Biochemist: Which surface of the target, a glyoxalase family protein, does this 90-residue minibinder cover?
Target sequence: MFSHVCIGVVDFDRAFAFYSTQAEALGLSLRFVDRASPWAGWQPAEGGRPLFVITAPYDGKPATPGNGQMTAFLAADRKTVDRCHALALSMGATCEGPPGLRPEYHANYYGAYFRDADGNKICVCVHDPLP
Starting binder: GYSIEELIKPPIEIDLENGKKLLLMVILKEEDNVRGVAMLETPDRVLGYIAFEMDKKTGKVKVLINDKVKKELKNLDELIEYAKEEFKNL

Predicted complex (target, then binder):
């Protein structure tokens, strides 16, 4: 469905450290990084697409978060959702919803929400029932 | 006692009672410090965490809450004991 998803970041090095930590917990692999641009992208562990990309905005102005926008990562299990949220908050993210069931979506939905230092809203979730 | 070298690779894992583990890991290396996290885990969940910063030269540890220093500790061994106490009821 998606080729890639891209978010704007203000402090590239801070964002790169933050999303590298998230990607490691999620099992994503770094596909490219160019600190001169700057921008970076992660791919699924097996390669291919979609990519998740962070970038300085093309127009050179400071990035701003889009109101109502959220990027959601699919986690392998509930422990991964927990780890991603804990790691995010330990790196200064703002909690937007702790890990937990949200049955208003469906019976097995387990998700966590946070904002990075640039205000970008992130979700990490899993849809599968417990084994 | 645990050292900075042990924290850098691989994460320190400490078995606790009732199938719980305390996991200590580096999340960011800075010029003078490392930023890390201590997590209380079961096989299925993370029950709690403590963010910390450690001075590379002295080994002194600062426990962080919302990026503010809440506690200063002498070394990683004191961090481990602090974490066990903080997590005792989880």
């Amino acid at each position: 469905m998606f080729s890639h998803v891209c978010i704007g970041v203000v402090d590239f090095d801070r964002a790169f450290a933050f999303y590298s930590t998230q990607a490691e917990a999620l099992g994503l692999s770094l596909r490219f990084v160019d600190r001169a641009s700057p921008w970076a992208g992660w791919q699924p562990a097996e390669g291919g697409r979609p990519l998740f990309v962070i970038t300085a905005p093309y127009d050179g102005k400071p990035a701003t978060p889009g109101n109502g926008q959220m990027t959601a990562f699919l986690a392998a299990d509930r422990k991964t959702v927990d780890r991603c949220h804990a790691l995010a908050l330990s790196m200064g993210a703002t909690c937007e919803g702790p890990p937990g069931l949200r049955p208003e979506y469906h019976a097995n939905y387990y998700g966590a929400y946070f904002r990075d230092a640039d205000g970008n809203k992130i979700c990490v979730c899993v849809h599968d029932p417990l084994p | 006692g645990y050292s900075i070298e042990e924290l850098i690779k691989p994460p320190i894992e400490i078995d606790l009672e009732n199938g719980k583990k305390l996991l200590l890991m580096v999340i960011l290396k800075e010029e003078d410090n490392v930023r890390g996290v201590a997590m209380l885990e079961t096989p299925d969940r993370v029950l709690g965490y403590i963010a910390f910063e450690m001075d590379k030269k002295t080994g002194k540890v600062k426990v962080l809450i919302n990026d503010k220093v809440k506690k200063e500790l002498k070394n990683l061994d004191e961090l481990i004991e602090y974490a066990k106490e903080e997590f005792k009821n989880l």

Structural biologist: Mainly the target helix from Lys79 to Met91, charged at one end and less polar at the other. The binder lays its sheet and a loop against it. Every structure and outcome here is computed, with no assay behind it.

Biochemist: Would Val37Ile with Val46Pro hurt the binder's grip?

Structural biologist: Yes, predicted binding falls sharply, and no reliable complex emerges. Binder Val37 touches target Ser90, while Val46 hydrogen-bonds through its backbone to target Asp82. Proline lacks an amide hydrogen and might break that bond, though the bulkier isoleucine could also contribute.

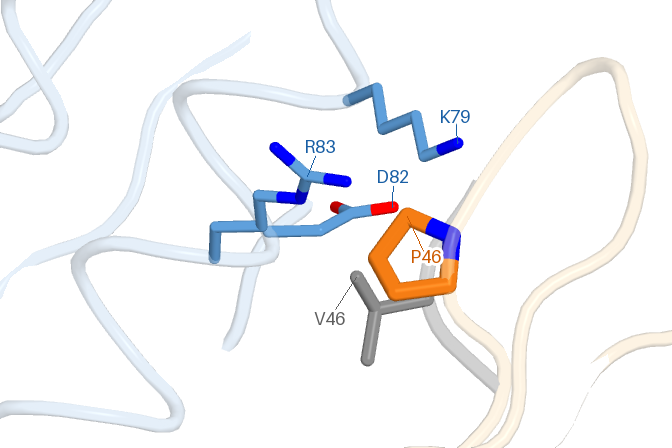
Val46Pro, overlaid on the earlier pose near Lys79, Asp82 and Arg83, with the old side chain gray, the new one orange and target residues blue. These views use one predicted model apiece and draw its polar contacts as dashes; a bond that most other predictions lack is treated as absent in the text.

Biochemist: Is the Asp44Glu, Arg45Gln candidate a stronger binder?

Structural biologist: No, it's predicted to be weaker. In the binder's loop, Arg45 loses its salt bridge to target Asp82 and hydrogen bond to Tyr110, and position 44 loses its backbone bond to Lys79. Neutral glutamine cannot replace the charge pairing, which may explain part of the drop.

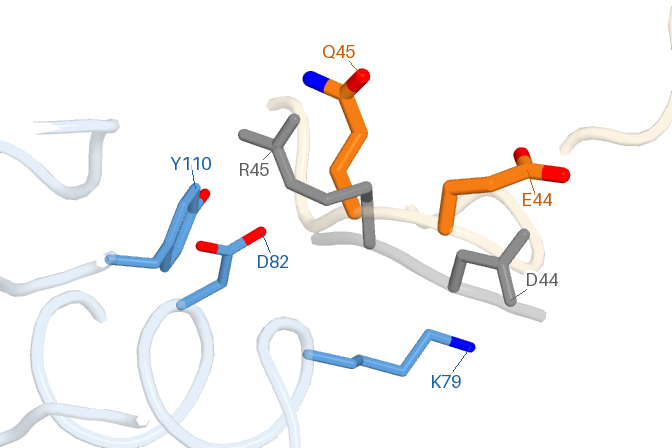
Arg45Gln and Asp44Glu with target Lys79, Asp82 and Tyr110.

Biochemist: If Val46Thr and Tyr49His were the only differences, would binding remain the same?

Structural biologist: Yes, about the same in the model. Threonine, shaped like valine, keeps the backbone bond to target Asp82 but loses contact with Arg83. Histidine, on the sheet, stays against target Ala86 and trades Ser90 for Leu89. Neither is kept.

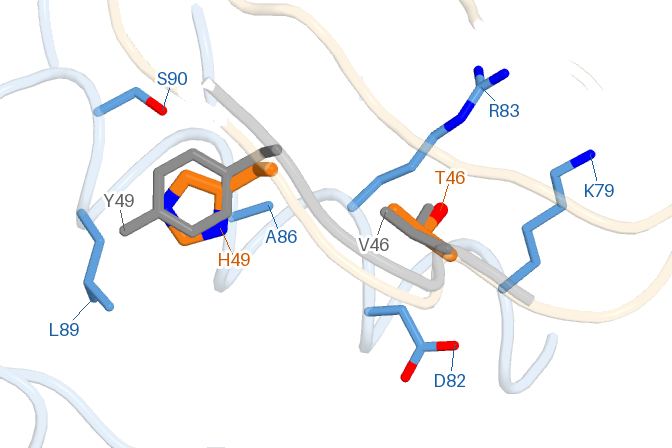
Val46Thr and Tyr49His with target Asp82, Arg83, Ala86, Leu89 and Ser90.

Biochemist: How would Arg45Glu with Val46Ile change the interaction?

Structural biologist: It would weaken it greatly, by prediction, leaving the binder's placement uncertain. Glutamate puts a negative charge where arginine pairs with target Asp82, so repulsion is plausible, but isoleucine's effect isn't separated out.

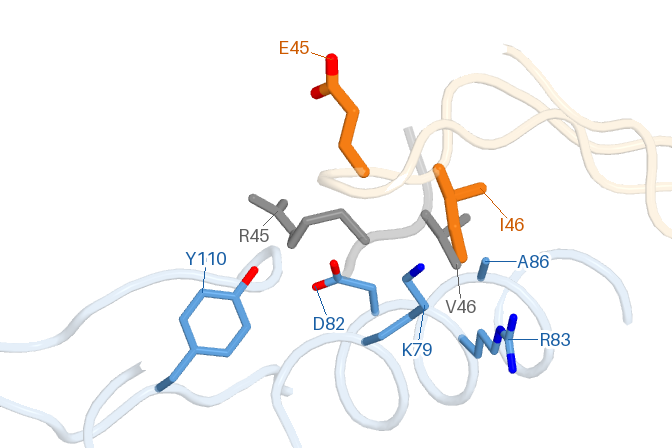
Val46Ile and Arg45Glu near target Asp82, Arg83 and Tyr110.

Biochemist: Would Leu28Tyr, Thr42Gln and Asp44Val hurt the grip?

Structural biologist: Yes, badly, according to the model, which finds no convincing arrangement. Binder Leu28 only grazes target Ala17, but Thr42 and Asp44 both make backbone bonds to Lys79. Replacing these short polar residues might reshape the loop.

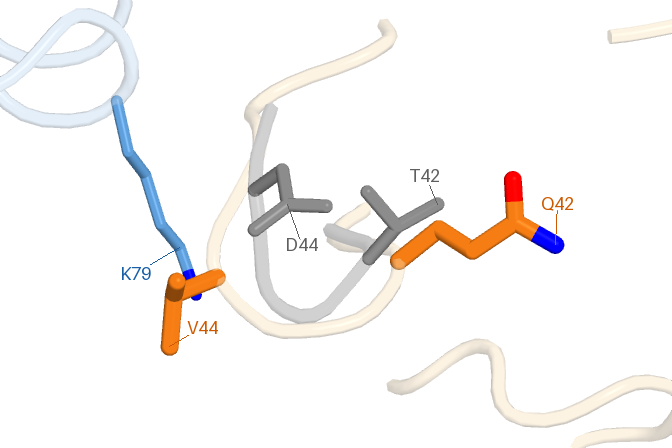
Asp44Val and Thr42Gln, overlaid on the earlier pose beside target Lys79.

Biochemist: Is the Met39Glu, Glu53Asp candidate stronger?

Structural biologist: No, it's predicted to be far weaker, with no dependable docking. Binder Met39 lies against target Arg83 and Leu87, whereas Glu53 makes no lasting contact. Burying a charge beside leucine is the likelier problem.

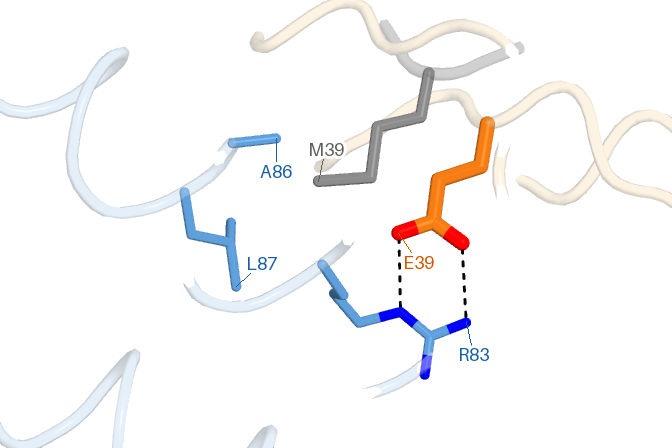
Met39Glu near target Arg83, Ala86 and Leu87.

Biochemist: With only Glu41Asp and Asp67Asn, would binding remain the same?

Structural biologist: Yes, roughly, as modelled. The shorter acid at binder position 41 still forms salt bridges with target Lys79 and Arg83, suggesting that charge matters more than length. Position 67 loses only a glancing contact with target Gly92. The starting design stays.

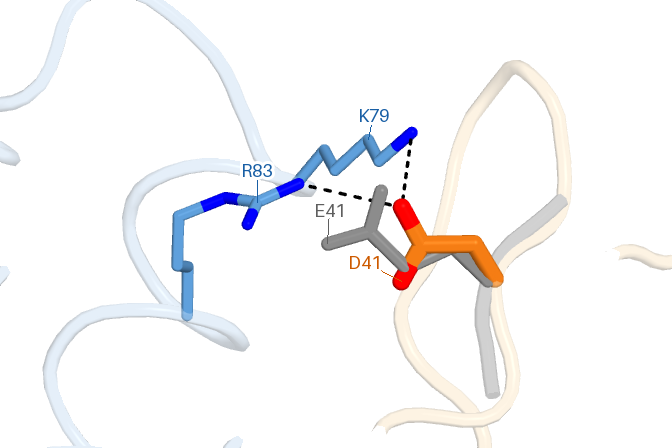
Glu41Asp with target Lys79 and Arg83.

Biochemist: How would Met39Phe with Asp67Gln change the interaction?

Structural biologist: It's predicted to strengthen it. Phenylalanine covers the same target residues, Arg83 and Leu87, with a broad, rigid ring. Glutamine reaches farther than aspartate, contacting target Met91 and Gly92 and hydrogen-bonding to the Gly92 backbone. Either could be responsible, and both enter the best design so far.

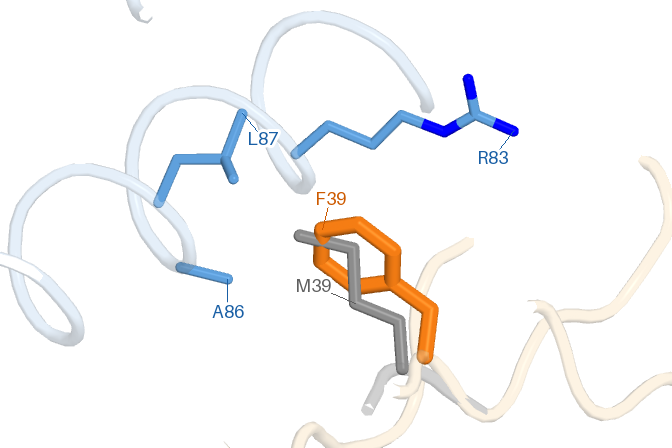
Met39Phe with target Arg83, Ala86 and Leu87.

Biochemist: Would Met25Gln with Glu72Lys hurt the grip?

Structural biologist: No, predicted binding holds steady. Neither binder position touches the target consistently, before or after, and neither mutation is retained.

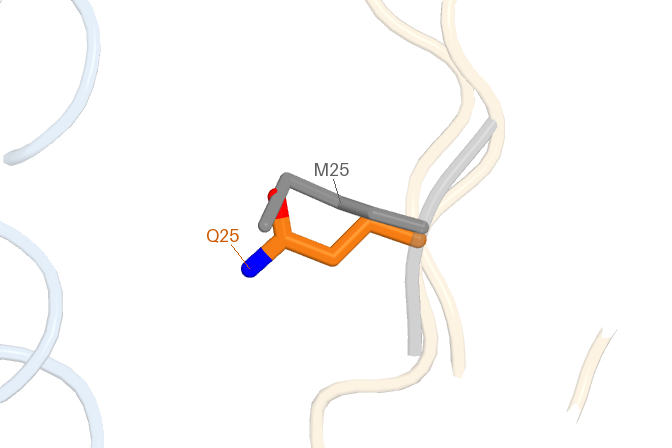
Met25Gln, with no target residue near enough to draw.

Biochemist: Is the Pro43Glu, Asn66Asp, Glu72Lys candidate stronger?

Structural biologist: No, it's expected to bind about as well, so it is set aside. Binder position 43 bonds to target Lys79 through its backbone with either side chain, and the other two stay clear of the target.

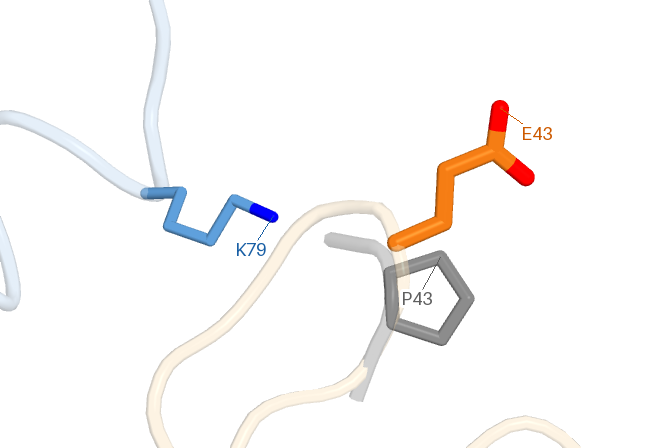
Pro43Glu beside target Lys79.

Biochemist: With Met25Gln, Pro43Glu and Tyr49Ala, would binding remain the same?

Structural biologist: No, the model says it would decrease. Alanine still touches target Ala86 but cannot reach Ser90. The other two mutations appear in neutral candidates, so losing the ring is the likeliest cause in this setting.

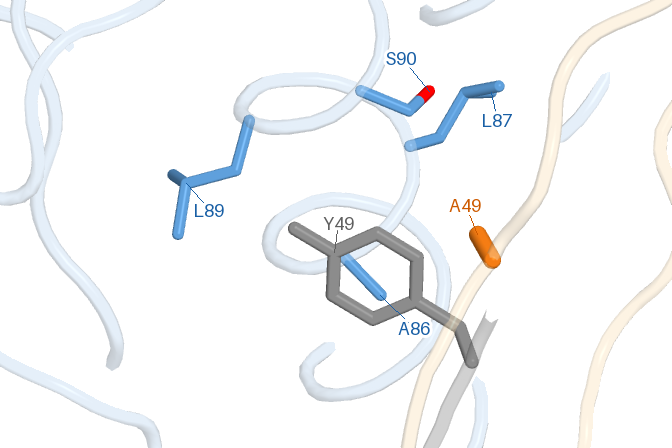
Tyr49Ala near target Ala86, Leu87, Leu89 and Ser90.

Biochemist: How would Ile27Leu with Pro43Glu change the interaction?

Structural biologist: It would weaken it, by prediction. On the binder's sheet, Ile27 now rests against target Thr21 and Met91. Leucine, which branches farther from the backbone, gives up both for Leu87. Glu43 keeps the backbone bond to target Lys79.

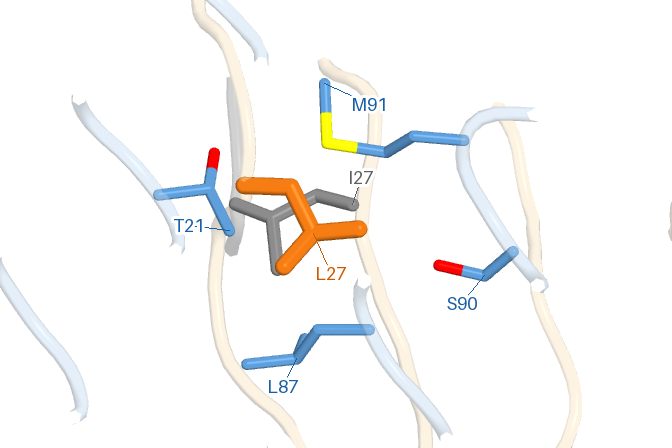
Ile27Leu with target Thr21, Leu87, Ser90 and Met91.

Biochemist: Would Ile27Leu with Asp32Lys hurt the grip?

Structural biologist: Yes, predicted binding weakens. Leucine makes the same exchange, and binder position 32 stays off the target, so leucine seems to fit less well in this background. The best design so far still carries just Met39Phe and Asp67Gln.

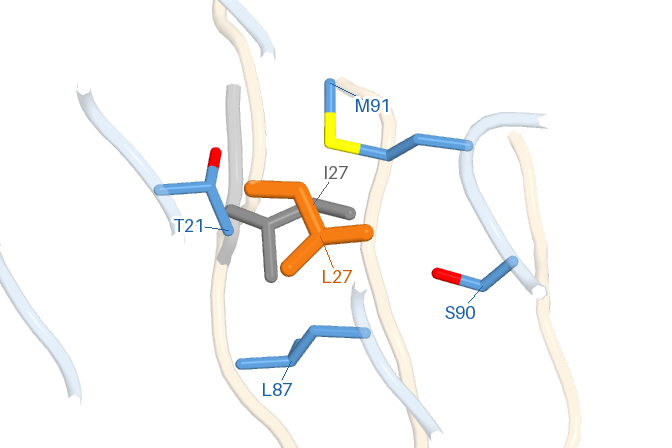
Ile27Leu among target Thr21, Leu87, Ser90 and Met91.

Biochemist: Is the Phe39Tyr, Glu41Ser, Gln67Arg candidate stronger?

Structural biologist: No, it's predicted to be much weaker, without a trustworthy bound structure. Tyrosine adds a hydroxyl near target Leu87, serine removes the charge pairing with Lys79 and Arg83, and arginine replaces the glutamine bonded to Gly92. Any of these could matter.

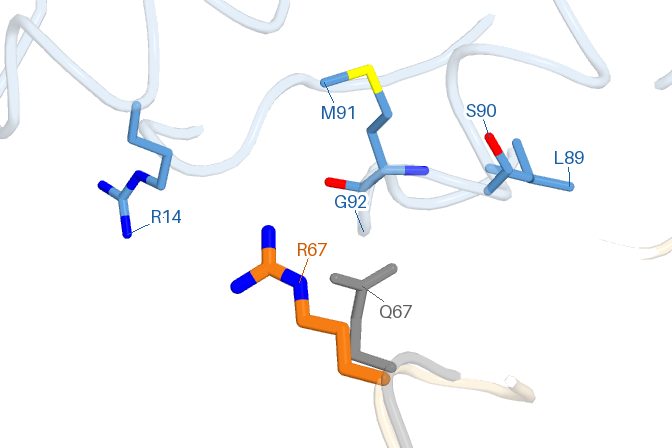
Gln67Arg, overlaid on the earlier pose near target Arg14, Met91 and Gly92.

Biochemist: With Ile27Leu, Pro43Glu and Tyr49Ala together, would binding remain the same?

Structural biologist: No, it's predicted to increase, and all three are carried forward. Binder Leu27 now touches target Thr21, Glu24 and Leu87, while Ala49 keeps Ala86 and Glu43 keeps its backbone bond to Lys79. Binder Asn66 gains a backbone bond to target Ser90, and Gln67 now bonds to the Arg14 backbone. Binder Arg35 and Asp44 lose their hydrogen bonds to the target.

Biochemist: How does that square with the earlier candidates?

Structural biologist: Ile27Leu and Tyr49Ala each appear in weaker predictions without the other. Perhaps removing the tyrosine ring lets the sheet settle into a position that suits leucine.

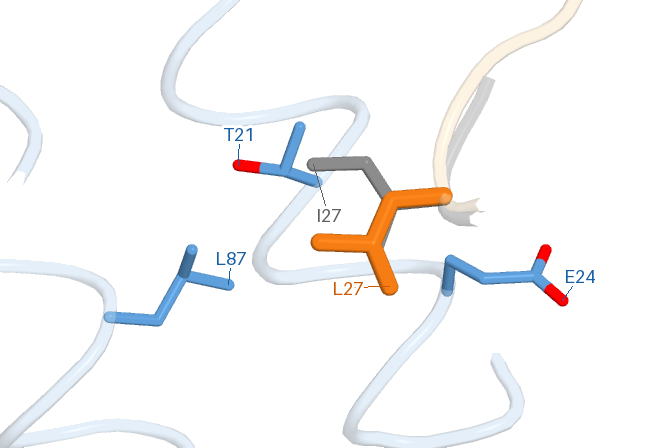
Ile27Leu with target Thr21, Glu24 and Leu87, the old binder overlaid on the new pose.

Biochemist: How would Leu28Thr with Asp44Ser change the interaction?

Structural biologist: The model says it would weaken it. Binder position 28 still touches target Ser20, and 44 still just brushes Lys79 and Asp82, so the contacts don't explain the drop.

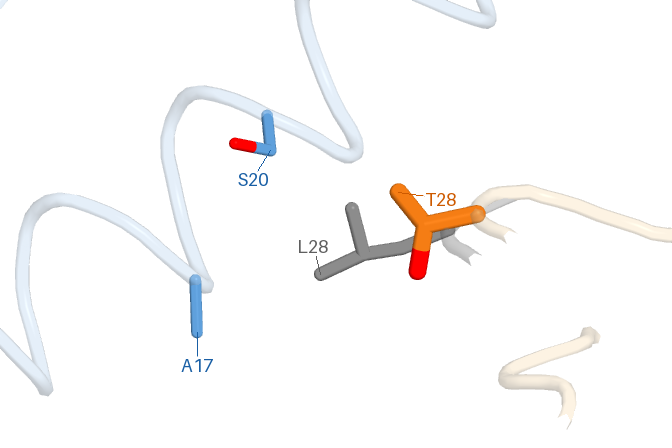
Leu28Thr near target Ala17 and Ser20.

Biochemist: Would Arg45Trp, Ala49Ser and Gln67His hurt the grip?

Structural biologist: Yes, severely in the prediction, with no credible complex. Tryptophan cannot form arginine's salt bridge to target Asp82, serine adds polarity against Ala86, and histidine may not reach Arg14 as glutamine does. Their effects can't be separated.

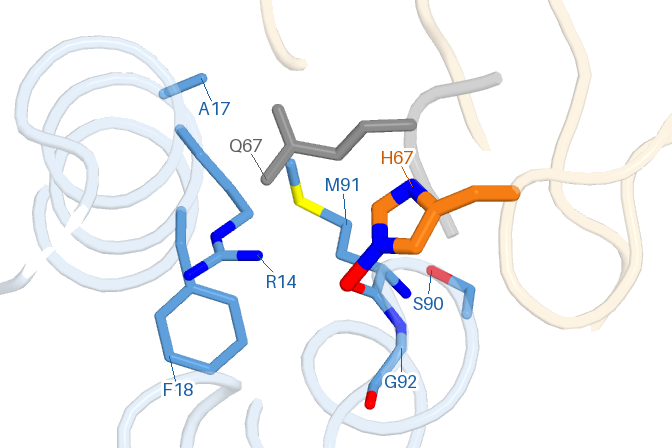
Gln67His near target Arg14, Phe18, Met91 and Gly92.

Biochemist: Is the Ala38Val, Asn66Asp candidate stronger?

Structural biologist: No, modelled binding is about the same, and neither mutation is kept. Binder position 38 stays off the target. Asp66 retains the contacts with target Ser90 and Gly92 and adds a salt bridge to Arg14, perhaps too exposed to water to help.

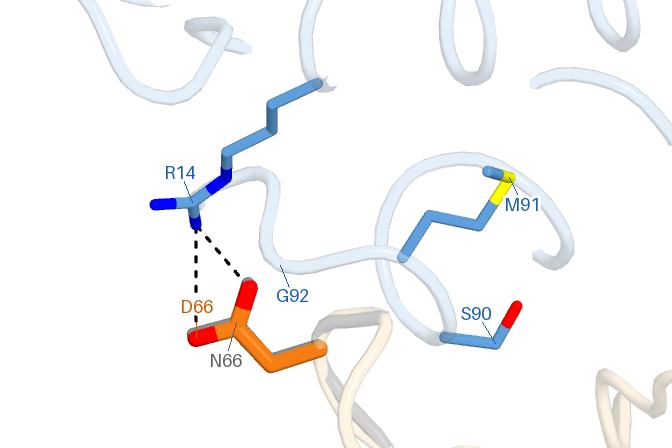
Asn66Asp with target Arg14, Ser90, Met91 and Gly92.

Biochemist: Which design is best overall?

Structural biologist: The one carrying Ile27Leu, Met39Phe, Pro43Glu, Tyr49Ala and Asp67Gln. It is predicted to bind far better than the start, with a confidently modelled interface.
Final binder: GYSIEELIKPPIEIDLENGKKLLLMVLLKEEDNVRGVAFLETEDRVLGAIAFEMDKKTGKVKVLINQKVKKELKNLDELIEYAKEEFKNL

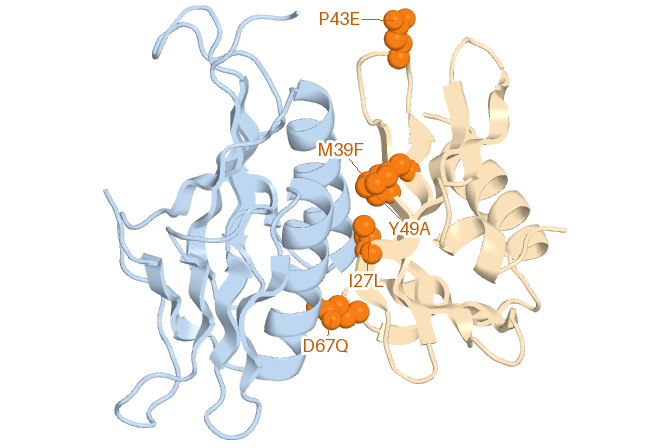
The whole final complex, with the target pale blue, the binder pale orange and side chains that differ from the start as orange spheres.

Biochemist: So what does this target want from a binder?

Structural biologist: At the helix's charged end, the predictions favor complementary charges: an acid at binder position 41 for target Lys79 and Arg83, and arginine at 45 for Asp82 and Tyr110. They also favor a loop whose backbone bonds to Lys79 and Asp82, with valine or threonine at 46.

Around target Leu87, they favor nonpolar side chains: binder Phe39, Val37 and Leu27, the last paired with a small alanine at 49. At the far end, binder Asn66 meets the Ser90 backbone, and Gln67 reaches Arg14 and Met91.

They disfavor candidates that replace Arg45, remove the charge at 41, put an acid at 39 or proline at 46, or make only one of Ile27Leu and Tyr49Ala. Each warning comes from mutations made in combination, so the individual causes remain inferences.